User: The target is an SH3 domain-containing protein from Streptomyces.

Target sequence: MFLRTRAGRNTASVLTTLLLLGGMGAATAGTSHAGSQAVYCNVYGGVNGGGQGVMKGTYNLKNGPSASCPNQRSVSTNTTFYFWCGGYNDAGNLWLYGRVAGGTSASDYGWMSADNFKSWPTGWSYC

Starting minibinder: MPEMKTVTKEEMERIFDEIEDKNPDAIIIGNEEPEPDGSTVYNVTVFIGDKTEFYLFRVPPEQ

The predicted pose of the binder on its target:
């Protein structure tokens, strides 16, 4: 992670990034109250932070932060996933938005459940 | 969703310089994502006043 400003002689550390990451880059999510928990798909996150996880199994990258959302691609066991941002969906489940390592196109950027990594995700920033 | 652009490290830094020249209050934040082929992807967020811009730069390994 790096921080760069023209005016900044703010040799601000990682802590400055924390101040900027809250609430930034979140895509608009529609709301629905049918059936208690709303599921939002076709939701884009931002590129707000860092962190990474390693897949503990083969799971699908989703176009939104829910298992009910459409699949974008399969992501194999032991693949690295770089976090860009994260958040809890309406069901209270943590999802990470980011990029599959080696991926260079839109189909490689998407949502992955925090439960699908070998370790619980750390180092992510809210969308 | 930004399209990933393949650039040299020097080209990427020139883009940052241009952003700062046009927007002296810009804040540029990025992370390095090492790739299997030896390149590095930089995920970059630029804050300019009340707007945010996203960039993805792929920097191949030096030859």
């Amino acid at each position: 992670m790096f921080l760069r400003t023209r005016a900044g002689r703010n040799t601000a550390s990682v802590l400055t990034t924390l101040l900027l990451l809250g609430g930034m880059g979140a895509a608009t999510a529609g709301t629905s109250h049918a059936g208690s928990q709303a599921v939002y798909c076709n939701v884009y996150g931002g590129v707000n932070g860092g962190g990474q996880g390693v897949m503990k199994g083969t799971y699908n990258l989703k176009n939104g932060p829910s298992a009910s959302c459409p699949n974008q691609r399969s992501v194999s066991t032991n693949t690295t996933f770089y976090f860009w941002c994260g958040g809890y969906n309406d069901a209270g489940n943590l999802w990470l938005y980011g990029r599959v390592a080696g991926g260079t196109s839109a189909s490689d950027y998407g949502w992955m459940s925090a439960d699908n990594f070998k370790s619980w995700p750390t180092g992510w920033s809210y969308c | 969703m930004p399209e990933m652009k393949t650039v040299t490290k020097e080209e990427m830094e020139r883009i940052f310089d241009e952003i700062e020249d046009k927007n002296p209050d810009a804040i540029i934040i990025g992370n390095e994502e090492p790739e299997p082929d030896g390149s590095t992807v930089y995920n970059v967020t630029v804050f300019i006043g009340d707007k945010t811009e996203f960039y993805l730069f792929r920097v191949p390994p030096e030859q």

Model: Every structure and outcome here is a model's prediction, plausible but never measured.

User: Is the first step, binder swaps M1->W + E33->L + R58->Y, good or bad for binding?

Model: Very bad, by prediction, and no reliable pose emerges. Originally, M1 at the binder's tip touches target W84, Y97 and Y109, while R58 in strand 3 grazes target T104. E33 in strand 1 lies against target Y82, hydrogen-bonds to W84 and forms a salt bridge with R99. Leucine can make neither bond, though any of the swaps could contribute.

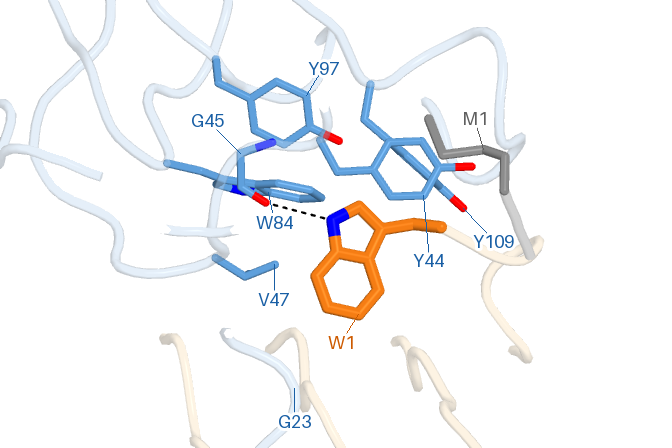
M1->W near target W84, Y97 and Y109, with the old side chain gray, the new one orange and target residues blue. These views use one predicted model apiece and draw its polar contacts as dashes; a bond that most other predictions lack is treated as absent in the text.

User: Does binding rise after M4->T + I28->L?

Model: No, it is predicted to fall. Near the binder's N-terminus, the shorter T4 gains a hydrogen bond to target Y109 but loses methionine's contact with R99. L28 preserves strand 1's backbone pairing with target R4. Binder T45 also loses its bond to the backbone of target V47, so the losses may outweigh the gains.

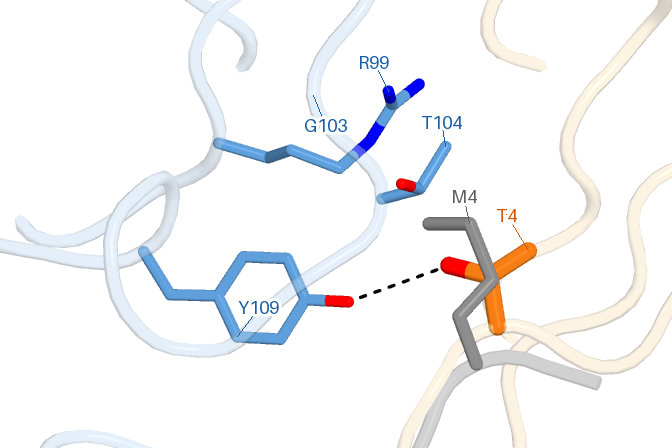
M4->T with target R99, T104 and Y109.

User: Which direction does binding move with L56->F + R58->H?

Model: Downward, in the model. In strand 3, F56 touches target W84 and Y109 just as leucine does, H58 makes no lasting contact, and neighboring F54 loses target V47. The bulkier ring may fit less comfortably.

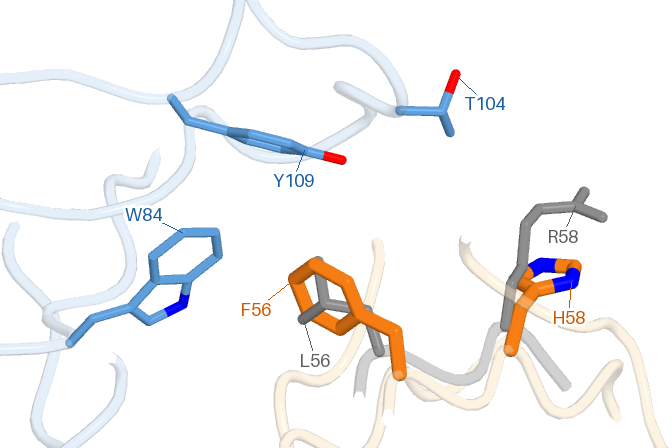
L56->F + R58->H with target W84, T104 and Y109.

User: Would E13->Y + E33->Y compromise the binder's hold?

Model: Yes, severely, the prediction says, leaving no dependable pose. E13 in helix 1 only brushes target R4, so the likelier cause is position 33, where tyrosine lacks the charge to pair with target R99.

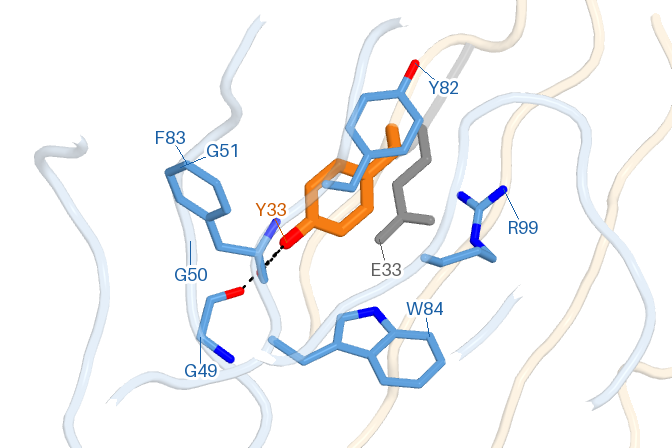
E33->Y with target Y82, W84 and R99.

User: What is your best estimate for E20->S + E33->Y: does it strengthen, weaken or preserve binding?

Model: It weakens it greatly, by this estimate, again without a settled pose. Serine gives up the salt bridge from helix 1 to target R4, but the recurrence of Y33 points toward position 33.

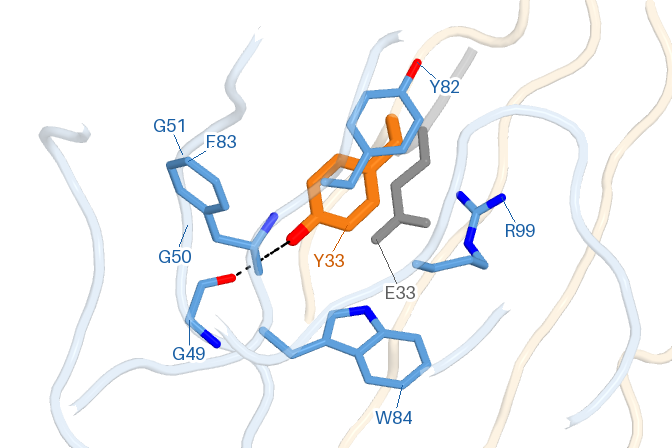
E33->Y beside target G49, Y82, W84 and R99.

User: Tighter or looser after A26->S + V41->D?

Model: Much looser, as modelled, with no trustworthy pose. A26 in a loop skims target R4, T5 and R6, and V41 in strand 2 rests against target R99. Aspartate might seem to suit that arginine, but it favors strands less than valine and could repel binder E33 and E35. The cause remains uncertain.

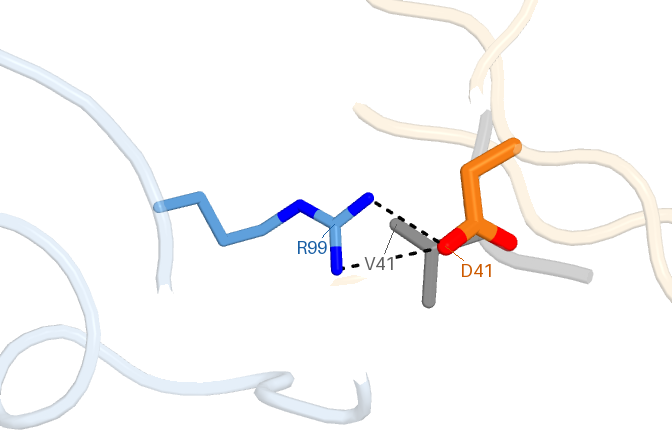
V41->D with target R99.

User: Good or bad for binding: N31->D + P34->G + L56->M?

Model: Bad, the model suggests. In strand 1, D31 loses asparagine's hydrogen bond to the backbone of target G49, perhaps because aspartate cannot donate one. G34 keeps the backbone bond to target Y82 but loses proline's snug contact with it. M56 retains leucine's partners. The starting design remains the current lead.

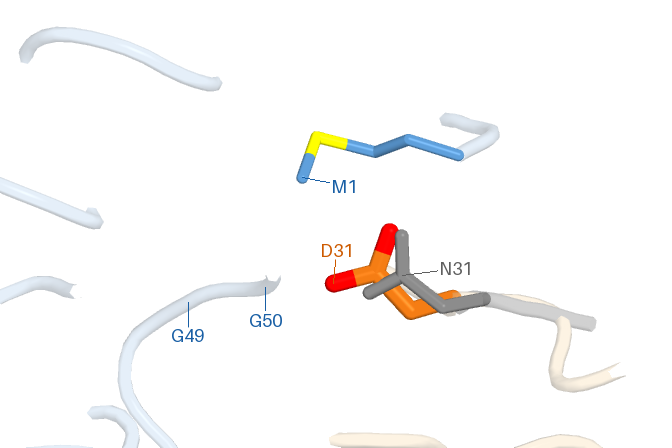
N31->D with target M1, G49 and G50.

User: Does binding rise with D21->Y + E33->K + L56->Y?

Model: No, predicted binding falls sharply, and the pose is unresolved. The swaps remove D21's salt bridge from helix 1 to target R6, enlarge position 56, and put a positive charge where E33 pairs with target R99. Charge repulsion is a plausible contributor.

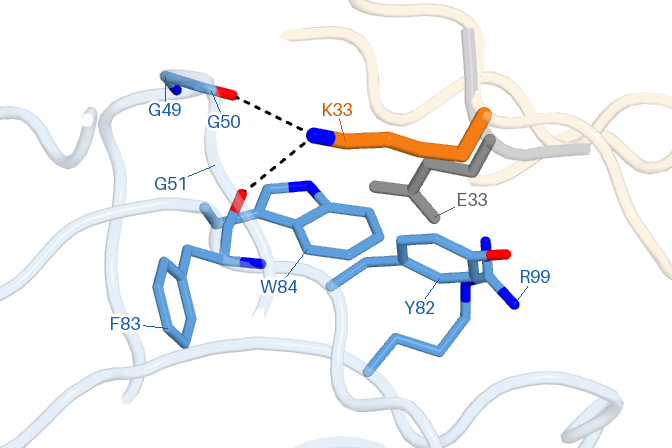
E33->K with target Y82, W84 and R99.

User: Which way does binding go with K9->Y + E20->F?

Model: Upward, by prediction, making this the current lead. Both sit in helix 1. K9 has no steady partner, whereas Y9 hydrogen-bonds to target R4. F20 gives up glutamate's salt bridge with R4 but lies across target R4, T5 and R6. Aromatic rings can stack against arginine, which may offset both that loss and binder D17's lost bridge to R4.

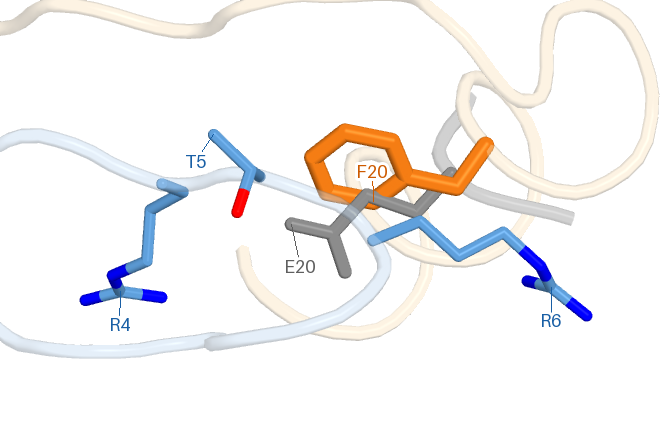
E20->F with target R4, T5 and R6.

User: Is F16->V + E33->R likely to compromise the hold?

Model: Yes, the modelled hold loosens drastically. In helix 1, valine gives up F16's contact with target F2 and scarcely reaches R4. R33 finds the backbone of target G49, G51 and F83 but abandons Y82 and R99. Those new hydrogen bonds appear to be poor substitutes.

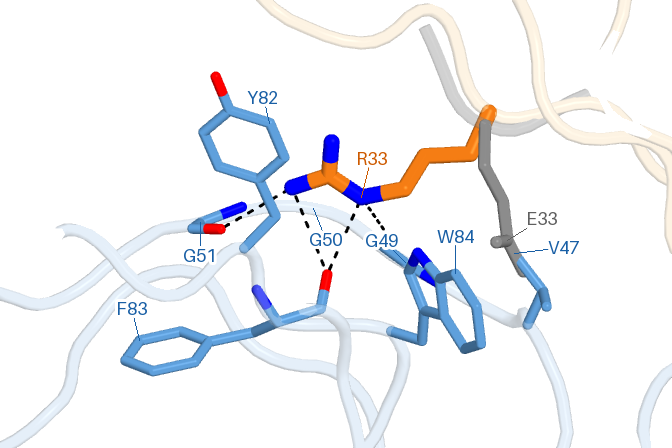
E33->R, the old binder laid onto the new pose, with target G49, G51, F83 and W84.

User: Would you estimate that F16->V + F47->Y strengthens, weakens or preserves binding?

Model: It roughly preserves it, by this estimate, and the current lead stands. V16 has no steady target contact, binder Y9 loses its bond to target R4, and Y47 in strand 2 merely grazes target N48. Since V16 is tolerated here, R33 probably drives the previous step's decline.

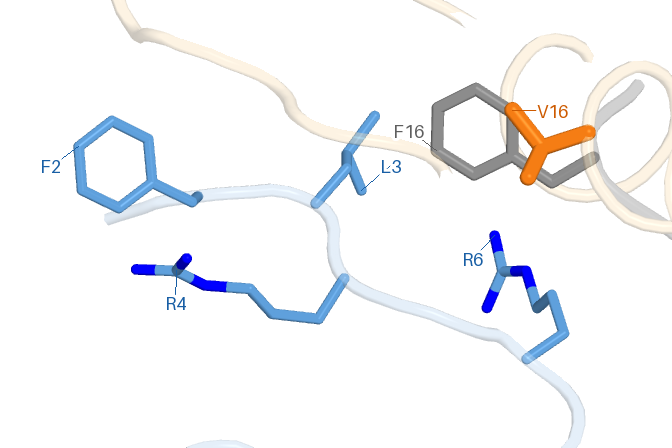
F16->V with target F2 and R4.

User: Is binding tighter or looser with P34->K + E35->D?

Model: Tighter, in the prediction, and both swaps carry forward. At this end of strand 1, K34 keeps the backbone bond to target Y82. D35 keeps glutamate's bonds to target Y82, R99 and the G102 backbone, and binder D21 gains a salt bridge with target R9. The shorter acid may hold its partners more rigidly, but the contacts don't settle the reason.

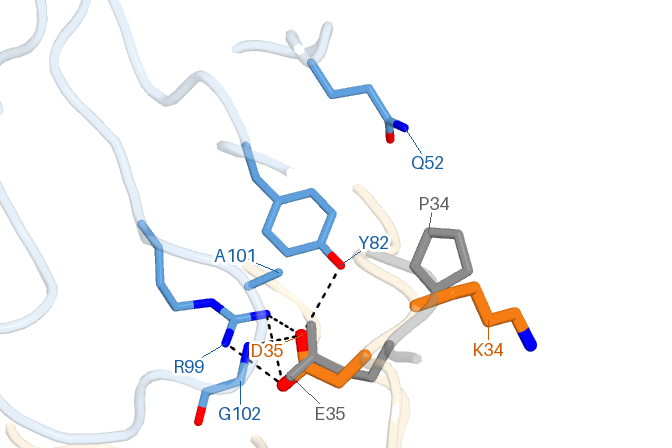
P34->K + E35->D with target Y82, R99 and G102.

User: Good or bad: D21->E + N23->H + N43->S?

Model: Good, as computed, so all three join the current lead. In strand 2, N43 touches target W84, whereas S43 also hydrogen-bonds to it and reaches V47. E21 loses the bridge to target R9, and loop position 23 has no steady partner either way. A better fit for the small serine is the most appealing explanation, though it isn't isolated.

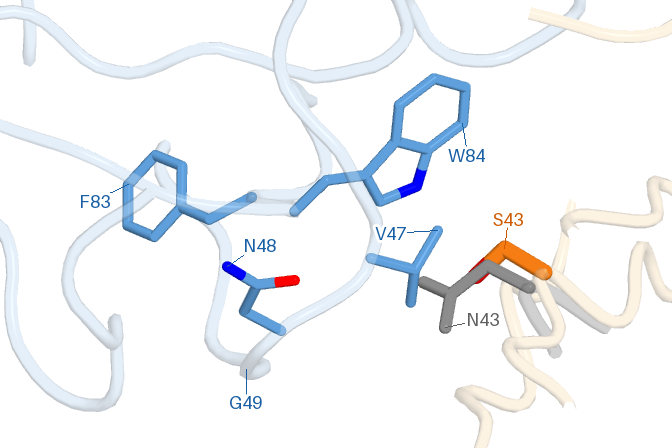
N43->S with target V47 and W84.

User: Does E32->G + L56->F raise binding?

Model: No, it drops steeply in the model. G32 loses glutamate's contact with target F2, and glycine may make strand 1 too flexible. F56 still touches target W84 but no longer Y109. Both steps with F56 fare worse, though each includes another swap.

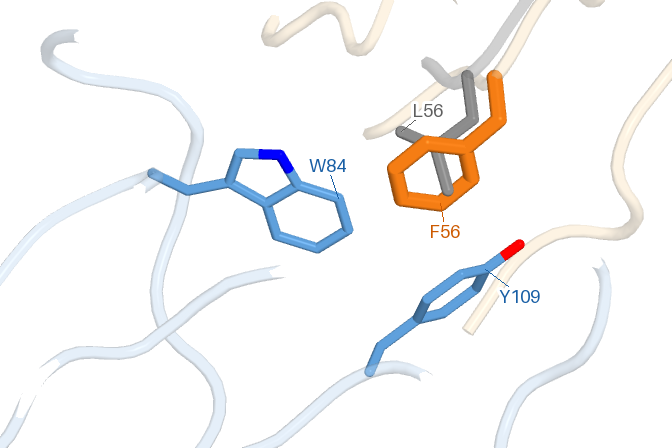
L56->F with target W84 and Y109.

User: Where does binding move with M1->G + E33->K?

Model: Far downward, by prediction, and the pose shifts. Glycine forfeits methionine's contacts with target W84 and Y97. K33 leaves target R99 for V47, G49 and the F83 backbone, while binder K34 and D35 both lose their bonds to target Y82. Reversing the charge seems to unsettle this whole stretch.

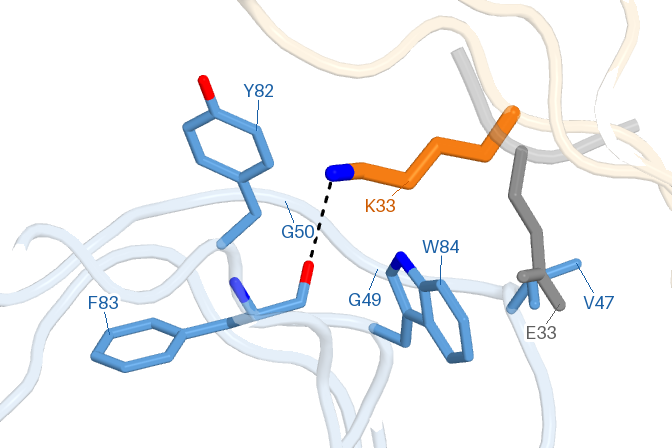
E33->K, the old binder laid onto the new pose, with target V47, G49, F83 and W84.

User: Would E21->I + I29->M compromise the hold?

Model: Unlikely; it is predicted to tighten, giving a new current lead. In strand 1, M29 trades isoleucine's contact with target M1 for L3 and L21, greasy partners that suit a long, flexible side chain. Binder F54 also regains target V47. Binder I21 drops glutamate's faint contact with target R6, so methionine is the likelier contributor.

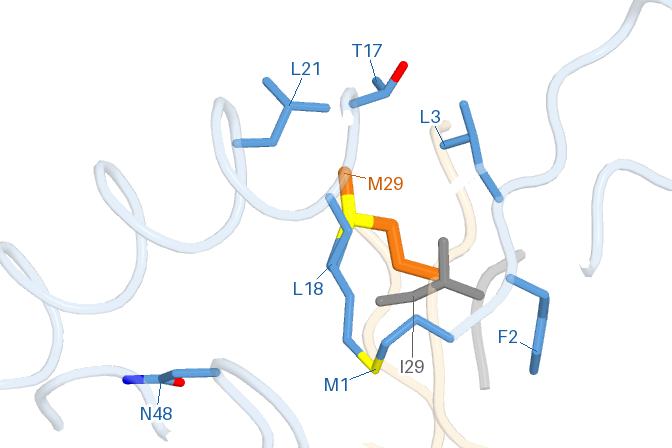
I29->M with target M1, L3 and L21.

User: By your estimate, does N31->R + S43->E strengthen, weaken or preserve binding?

Model: It weakens it markedly, by this estimate. R31 adds hydrogen bonds to the backbone of target G51 and F83, and E43 bonds to target W84 and R99. Yet binder E33 loses its bond to W84, K34 its bond to Y82, and M29 its contact with L3. The longer side chains may displace better interactions.

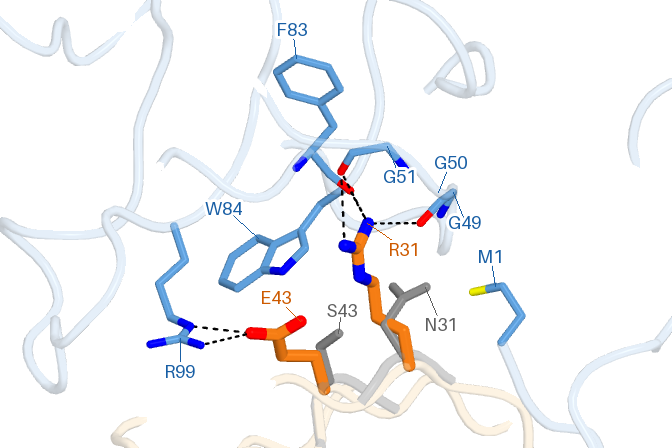
N31->R + S43->E with target G49, G51, F83, W84 and R99.

User: Which design comes out best?

Model: The one carrying K9->Y + E20->F + D21->I + N23->H + I29->M + P34->K + E35->D + N43->S. It is predicted to bind far better than the start, with a confidently modelled interface.

Final sequence: MPEMKTVTYEEMERIFDEIFIKHPDAIIMGNEEKDPDGSTVYSVTVFIGDKTEFYLFRVPPEQ

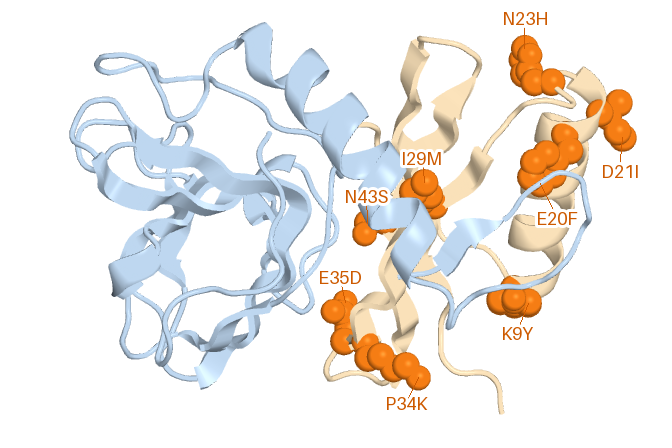
The final complex, target pale blue and binder pale orange, with side chains that differ from the start as orange spheres.

User: What does this target want from a binder?

Model: The predictions favor acids at binder positions 33 and 35, engaging target R99 and Y82, with E33 also bonding to W84. Every step that replaces E33 fares far worse, although each includes other swaps.

They also favor a strand whose backbone at 28 and 30 pairs with target R4 and F2, an aromatic ring at 20 across target R4 to R6, and methionine at 29 against target L3 and L21. Binder M1 and L56 supply nonpolar cover for target W84 and Y109, while modest polar side chains suit 31 and 43.

They discourage positive charge at 33, aspartate at 41, glycine at 1 or 32, rings at 56, and long charged residues at 31 and 43, all judged from combined swaps. Extra hydrogen bonds seem to offer little when they disturb the network around target Y82, W84 and R99.